The starting design is a helical minibinder of 85 residues that lays its second and third helices against the ribosomal processing cysteine protease Prp from Fusobacteriaceae. None of the binders described here has been made or assayed; their structures and binding effects are all computed.

Target sequence: MIKVEIFRKNGSIVGYKANGHSGYSEQGSDIICSAISTSLQMTLAGIQEVLRLEPKFKMNDGFLDVDLRNISQNKFTEINILTETMVLFLKELTKQYPKYIRLVEKEEK

Starting design: MSLDEKLEELEEEAEKLAEYLENNEPSDEEMKEAFRRFVRLYVTAAILYAESDDEEFRERAIKAMLDLLFAFVIRKFKLKKKKSQ

Backbone model:
């Protein structure tokens, strides 16, 4: 199971974290957990390579932390397109595979 | 180009990349290029999704990218293919 935390502030996603490893069979759980992880990584890559921004991030075995809080506010219209689409993917994966993902959204003040 | 034409192009390019990944054993360098193509298609799909209010259009954009996501993950991590059909 992978826990994904989405941090929101003033209508924007300002960060996200993922933690966890596949907990089930090699076949089914590996594919779904890898799909969750790739969704998070392709969003980071889109911010870096397509939007040409430099988010802060930390990535280790079983851990990803993306921090967008230091990016200029005028860039968030574009970032929001990518991050909100990522959340749509994660919600679809949560709906179809609830044993593999725990999606938590947190509002910051 | 109309939104419908842009969606059809997205679906075609996503299917081509998925078939390439399913039917080949790309080198590490070819996989890096495949990932960059994947990211560009993902950004395109996100924009198309945001630009349309039509539910069917939105579902097609997401489905195309979910299908490509699984093809990419299976190849990138050398996972077993499921023989369906």
């Amino acid at each position: 199971m992978i826990k994904v935390e989405i941090f929101r502030k003033n209508g924007s996603i300002v960060g996200y974290k993922a933690n966890g490893h596949s907990g089930y069979s090699e076949q089914g759980s590996d594919i779904i957990c890898s799909a969750i992880s790739t969704s998070l990584q392709m969003t980071l890559a889109g911010i870096q390579e397509v939007l040409r921004l430099e988010p802060k991030f930390k990535m280790n075995d079983g851990f990803l932390d993306v921090d967008l809080r230091n990016i200029s506010q005028n860039k968030f219209t574009e970032i929001n397109i990518l991050t909100e689409t990522m959340v749509l993917f994660l919600k679809e994966l949560t709906k179809q595979y609830p044993k593999y993902i725990r999606l938590v959204e947190k509002e910051e003040k | 180009m109309s939104l419908d034409e842009k969606l059809e192009e997205l679906e075609e390019e996503a299917e081509k990349l998925a078939e390439y990944l399913e039917n080949n054993e790309p080198s590490d360098e070819e996989m890096k290029e495949a990932f960059r193509r994947f990211v560009r298609l993902y950004v395109t799909a996100a924009i198309l999704y945001a630009e349309s209010d039509d539910e069917e259009f939105r579902e097609r954009a997401i489905k195309a990218m979910l299908d490509l996501l699984f093809a990419f993950v299976i190849r990138k991590f050398k996972l077993k293919k499921k023989k369906s059909q």

The site is mostly helical and largely nonpolar. Binder helix 2 covers target M42, A45, V50, L82 and T85, and its Y42 reaches between target T43 and F89. Binder helix 3 runs from target F89 past T38 and A35 to I31. Replacements always refer to the binder.

The first variant is Y42F/V73A. Y42 lies against target M42, T43, T85 and F89, with hydrogen bonds to T43 and the backbone of L82 and M86, while V73 touches target S34, A35 and T38. Predicted binding is improved, and the variant becomes the current lead. F42 keeps the ring contacts and adds target L82, though the hydrogen bonds are gone; A73 releases target T38. Elsewhere, binder F38, A50 and F70 gain contacts, while F72, F77 and L79 lose some. The hydroxyl may cost more to bury than its bonds repay, or the smaller alanine may let helix 3 settle, but the two effects cannot be separated.

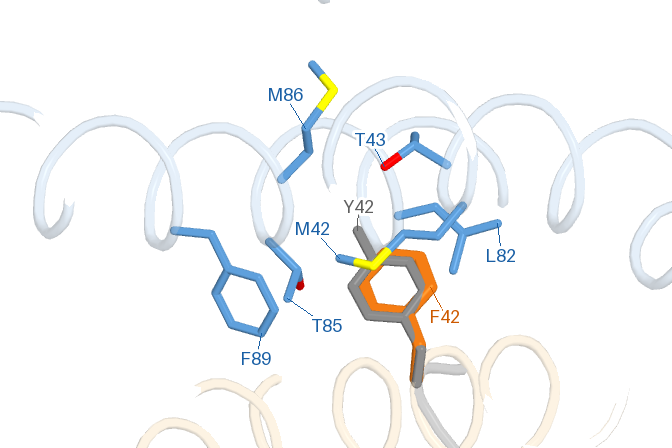
Y42F among target M42, T43, L82, T85, M86 and F89, with the old side chain gray, the new one orange and target residues blue. Throughout, dashed lines are the polar contacts of just the one model drawn; only those that persist from model to model count as bonds in the text.

L66F/L69Y enlarges two leucines on helix 3. L66 rests on target F89 and E92, and L69 on target A35 and T38. The pair is predicted to destabilize the complex severely, and no reliable binding arrangement emerges. A rigid tyrosine ring may not fit where L69 meets the target helix, although this variant alone cannot assign the blame.

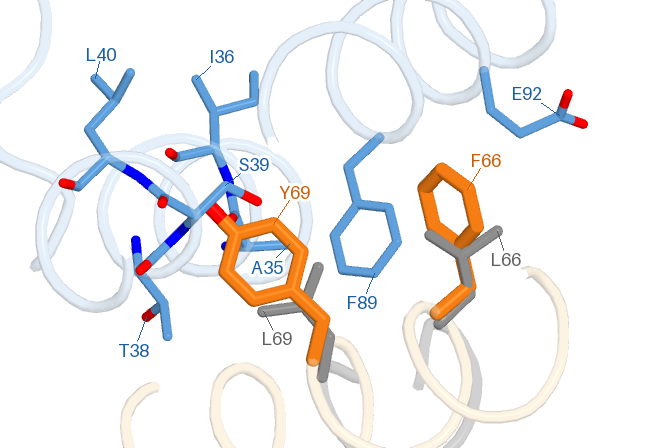
L66F/L69Y laid onto the earlier design's pose, near target A35, T38, S39, F89 and E92.

On helix 2, F38Q/A46E replaces a ring touching target T38 and M42 and a methyl group touching target I81 and T85. This variant is far inferior by the score, and its placement is uncertain. Plausible causes are the loss of aromatic cover over target M42 and the burial of a carboxylate in a close, mostly nonpolar contact.

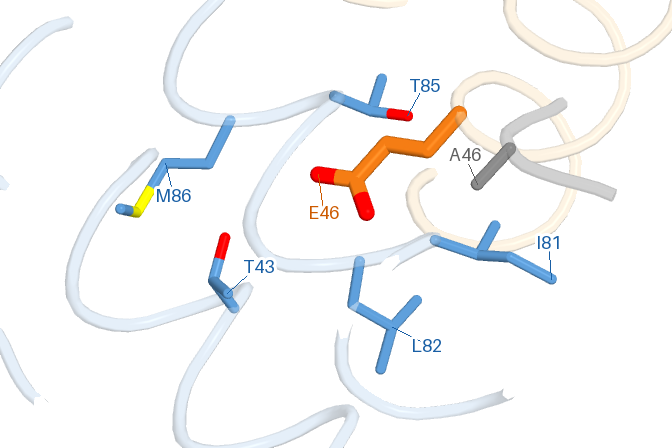
A46E with target T43, I81, L82, T85 and M86.

V39L/L66E alters both helices, at a valine that meets target M42 and A45 and at the leucine beside target F89 and E92. Predicted binding is greatly reduced, with no dependable model of the complex. The new glutamate may be repelled by target E92, and the longer leucine may crowd target A45.

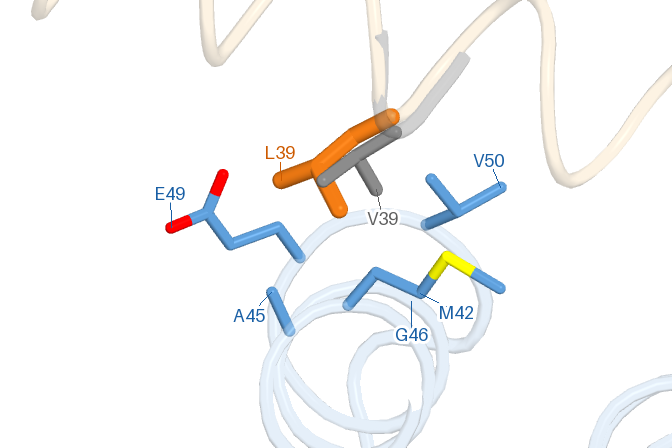
V39L superimposed on the earlier design's pose, beside target M42, A45, G46, E49 and V50.

F77A removes a ring near the end of helix 3 that, in the current lead, touches target Q27, D30 and I31. The variant is predicted to bind much more tightly and becomes the current lead. A77 keeps only the contact with target I31, and binder K76 loses a hydrogen bond to target T38. These losses do not explain the gain. Possibly the bulky ring suits this polar edge poorly and hinders the seating of the helix.

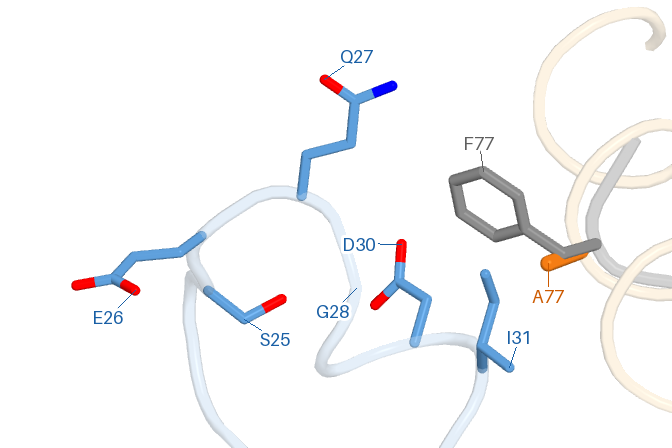
F77A beside target S25, E26, Q27, G28, D30 and I31.

In I62F/F70Q, the isoleucine being replaced touches target F89, and the phenylalanine sits among target I32, A35, L93 and Y97. A large drop in predicted binding follows, and the binder cannot be placed with confidence. Glutamine is probably a poor filling for that hydrophobic recess, and a ring at binder position 62 may add crowding.

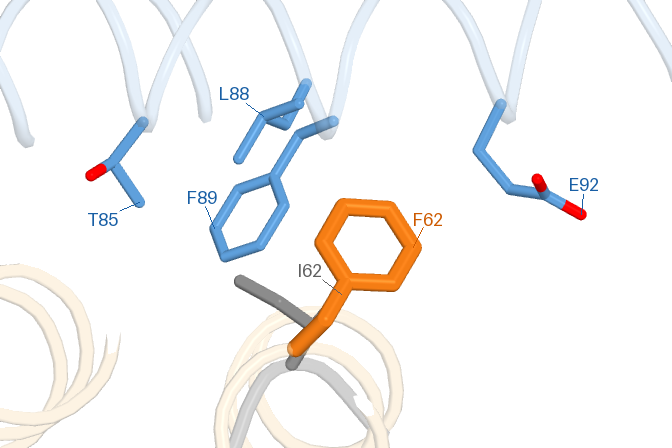
I62F laid onto the earlier design's pose, with target T85, L88, F89 and E92.

F35Y/A46Q adds polar groups to helix 2, where F35 covers target Q41, M42 and A45, and A46 faces target I81, L82 and T85. By the score it falls far below the current lead, and its contacts cannot be trusted. Glutamine is uncharged, so size or polarity at binder position 46 may be enough to do harm, though the added tyrosine hydroxyl could also contribute.

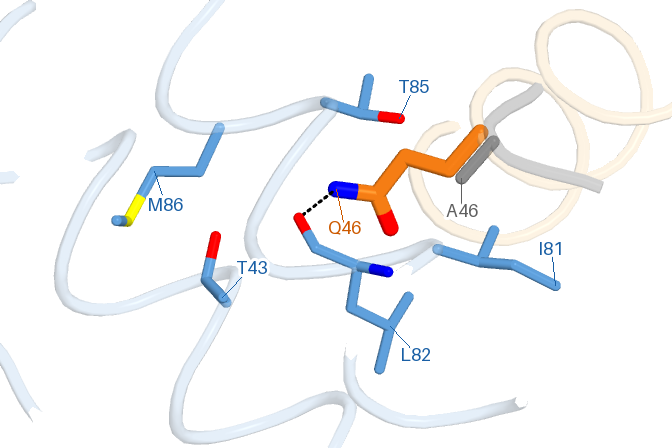
A46Q with target T43, I81, L82, T85 and M86.

F42H changes only the ring enclosed by target M42, T43, L82, T85 and F89. The replacement is predicted to destabilize the complex greatly. Histidine still touches target M42, T85 and F89 but no longer reaches T43 or L82. Binder A50 also leaves target I81, while binder L69 picks up target S39. A smaller, polar ring seems to leave the pocket underfilled and to be costly to strip of water.

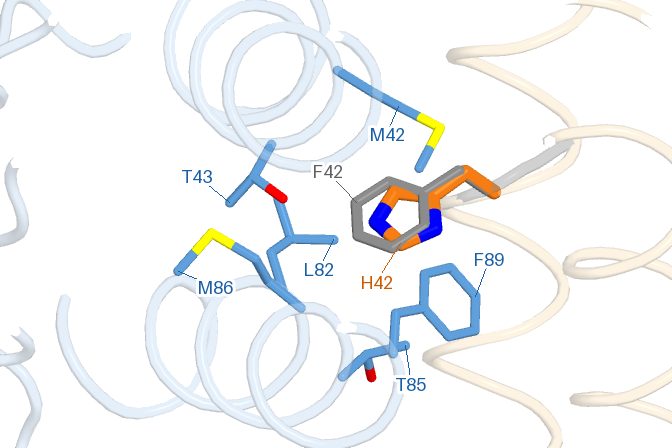
F42H among target M42, T43, L82, T85, M86 and F89.

F72N/A73F moves an aromatic ring one step along helix 3. F72 leans on target T38, and A73 on target S34 and A35. The variant is predicted to bind far more weakly and finds no well-defined position. Binder residue 73 appears to face the target helix at short range, where a phenyl ring could wedge the chains apart. Losing the cover over target T38 may matter too.

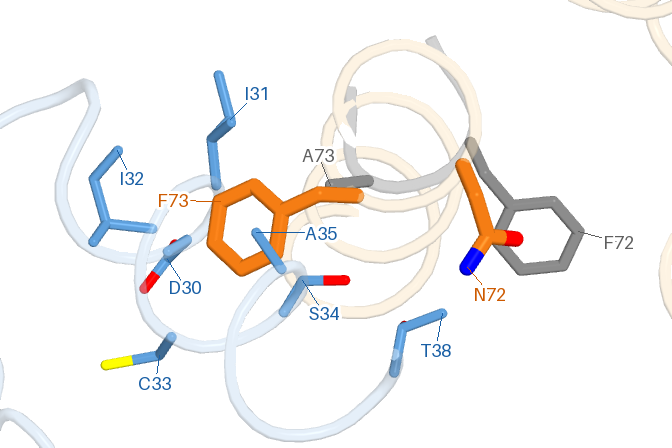
F72N/A73F superimposed on the earlier design's pose, near target D30, I31, S34, A35 and T38.

F35T/L69Y shrinks the side chain over target Q41, M42 and A45 and enlarges the one against target A35 and T38. Predicted binding is sharply reduced, leaving the geometry unresolved. Both variants containing L69Y have fared badly, which casts suspicion on the tyrosine without isolating it. Threonine would also supply much less nonpolar surface than binder F35.

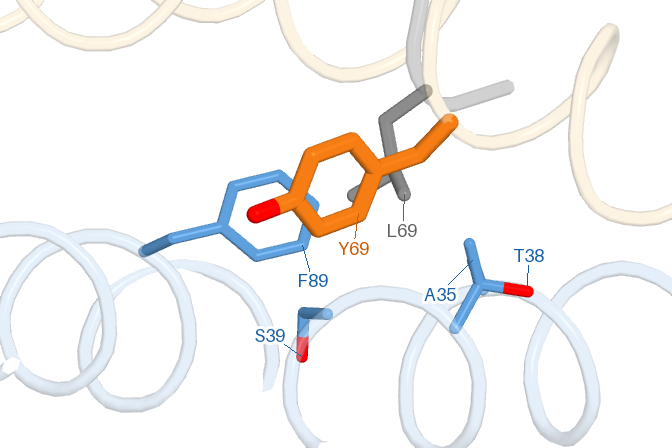
L69Y with target A35, T38, S39 and F89.

F42T puts a short, branched side chain in place of the ring that contacts target M42, T43, L82, T85 and F89. The result is much inferior by the score. Like histidine, threonine loses target T43 and L82. Binder V43 and A50 also part from target V50 and I81, respectively, and a regained hydrogen bond from binder K76 to target T38 does not compensate. The pocket apparently needs a longer, nonpolar occupant.

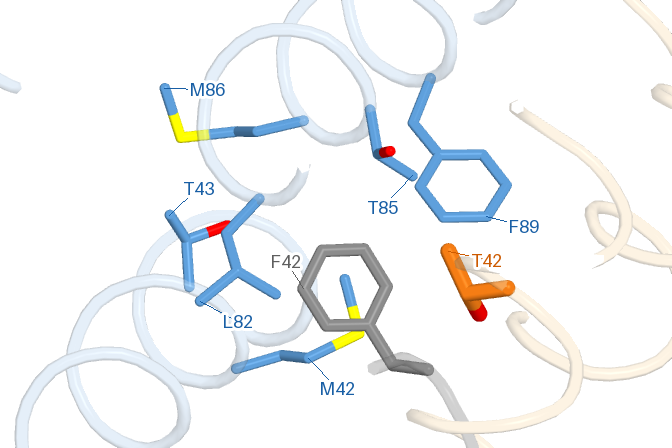
F42T among target M42, T43, L82, T85, M86 and F89.

F38M/F42Y substitutes methionine for the ring on target T38 and M42, and returns tyrosine to the pocket lined by target M42, T43, L82, T85 and F89. Predicted binding is reduced, though less drastically than with F42H or F42T. M38 holds only target M42. Y42 recovers its original hydrogen bonds but gives up packing against target L82. Those bonds seem not to make up for the lost nonpolar contact, although either replacement could be responsible.

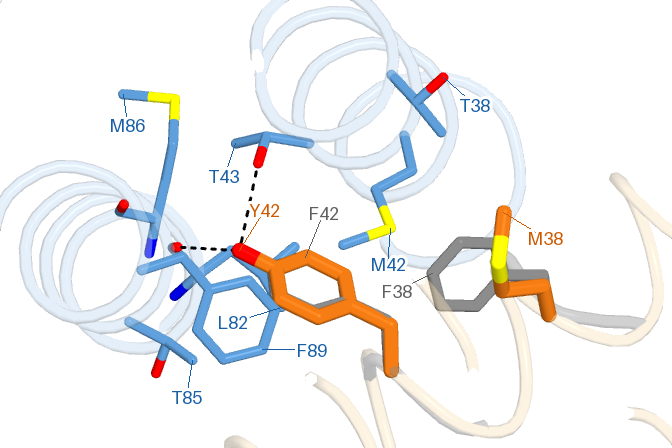
F38M/F42Y with target T38, M42, T43, L82, T85, M86 and F89.

F42E/M65I changes the same pocket phenylalanine together with a methionine that also touches target F89. The combination is predicted to destabilize the complex strongly and yields no credible bound structure. Burying a charge in the pocket is the likeliest cause, while the branched isoleucine may also fit less well than flexible methionine.

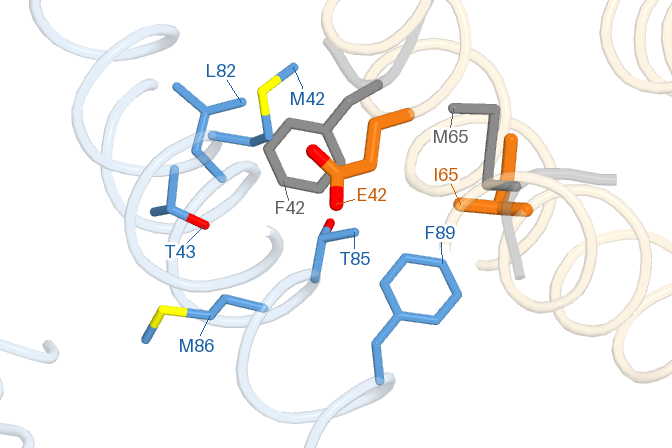
F42E/M65I with target M42, T43, L82, T85, M86 and F89.

A46V adds two methyl groups to the alanine facing target I81, L82 and T85. This variant is predicted to bind much more weakly, and its position on the target is unclear. Because the replacement is isolated and remains nonpolar, lack of room is the natural inference. That would also fit the variants carrying A46E and A46Q.

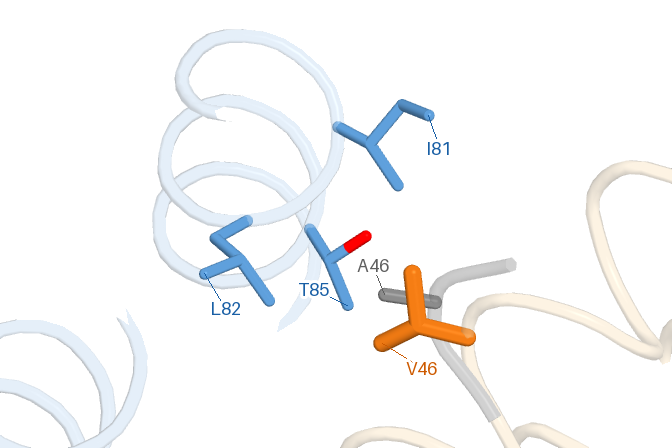
A46V facing target I81, L82 and T85.

F42L exchanges the aromatic ring among target M42, T43, L82, T85 and F89 for an aliphatic group. Predicted binding falls steeply, and there is no reliable structure to inspect. Hydrophobicity alone seems insufficient here; the pocket probably calls for the length and flat face of a six-membered ring.

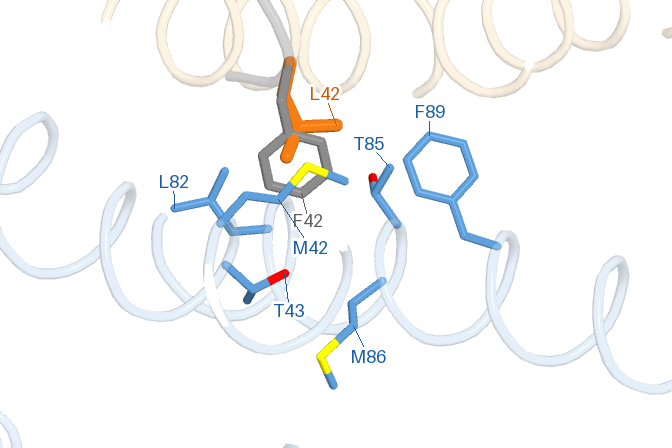
F42L among target M42, T43, L82, T85, M86 and F89.

L66F/I74T replaces the leucine on target F89 and E92 and an isoleucine on target I31. The pair is predicted to stabilize the complex and is carried forward as the current lead. F66 keeps both neighbors and reaches target L93, T74 still touches target I31, and binder I62 gains target L88. Broader packing by the ring is a plausible reason, but the threonine may share the credit. Since F66 is accommodated here, L69Y becomes the likelier culprit in L66F/L69Y.

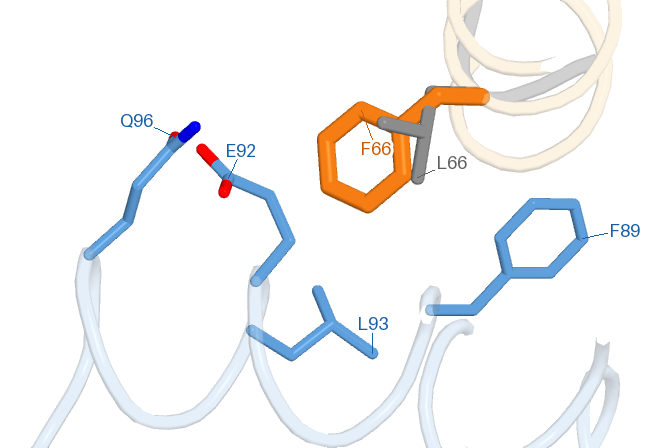
L66F beside target F89, E92, L93 and Q96.

I47R/L69E introduces two charges, at an isoleucine that only grazes target I81 and at the leucine on target A35 and T38. Predicted binding is essentially unchanged, so the current lead stands. R47 brushes target V50, L51, E78 and I81. E69 leaves target A35, lies against T38 and S39, and forms a hydrogen bond to S39. That bond may offset the lost nonpolar contact, while the arginine probably stays exposed at the rim, though opposing effects of the two replacements cannot be excluded.

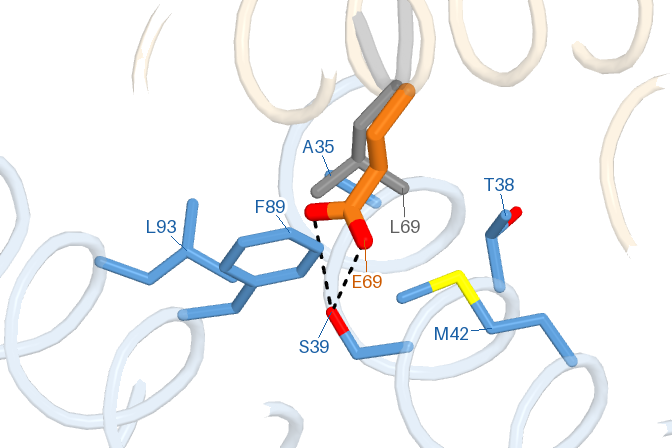
L69E with target A35, T38, S39, M42, F89 and L93.

The best design overall is Y42F/L66F/V73A/I74T/F77A. It is predicted to bind much more tightly than the starting design, and its interface, which includes a backbone hydrogen bond from binder A73 to target S34, is modelled with confidence.

Final design: MSLDEKLEELEEEAEKLAEYLENNEPSDEEMKEAFRRFVRLFVTAAILYAESDDEEFRERAIKAMFDLLFAFATRKAKLKKKKSQ

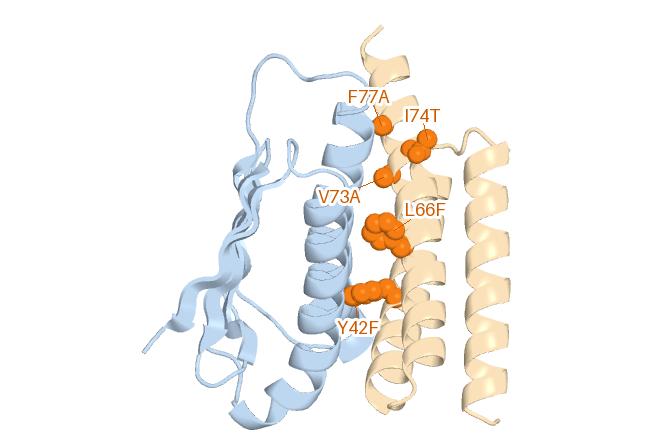
The whole final complex, with the target pale blue, the binder pale orange and the side chains that differ from the start as orange spheres.

For this target, the predictions favor a mostly nonpolar two-helix face, with rings where the surface is recessed and small side chains where the helices approach closely. The clearest preferences lie on binder helix 2. Position 42 is best served by phenylalanine, set among target M42, T43, L82, T85 and F89; tyrosine is accommodated, but histidine, threonine and leucine are each strongly disfavored. Position 46 favors alanine, with even valine apparently too large. Binder F35, F38 and V39 cover target M42 and are worth retaining, although they were changed only alongside other positions.

On binder helix 3, the predictions favor alanine over phenylalanine at position 77. Paired replacements suggest, less firmly, phenylalanines at 66 and 70 around target L93 and a small residue at 73. Binder position 69 accepts leucine, or glutamate with target S39 as a partner, and position 47 can carry a charge. The features to avoid are added bulk at binder positions 46, 69 and 73, and polar or charged groups in place of the buried rings.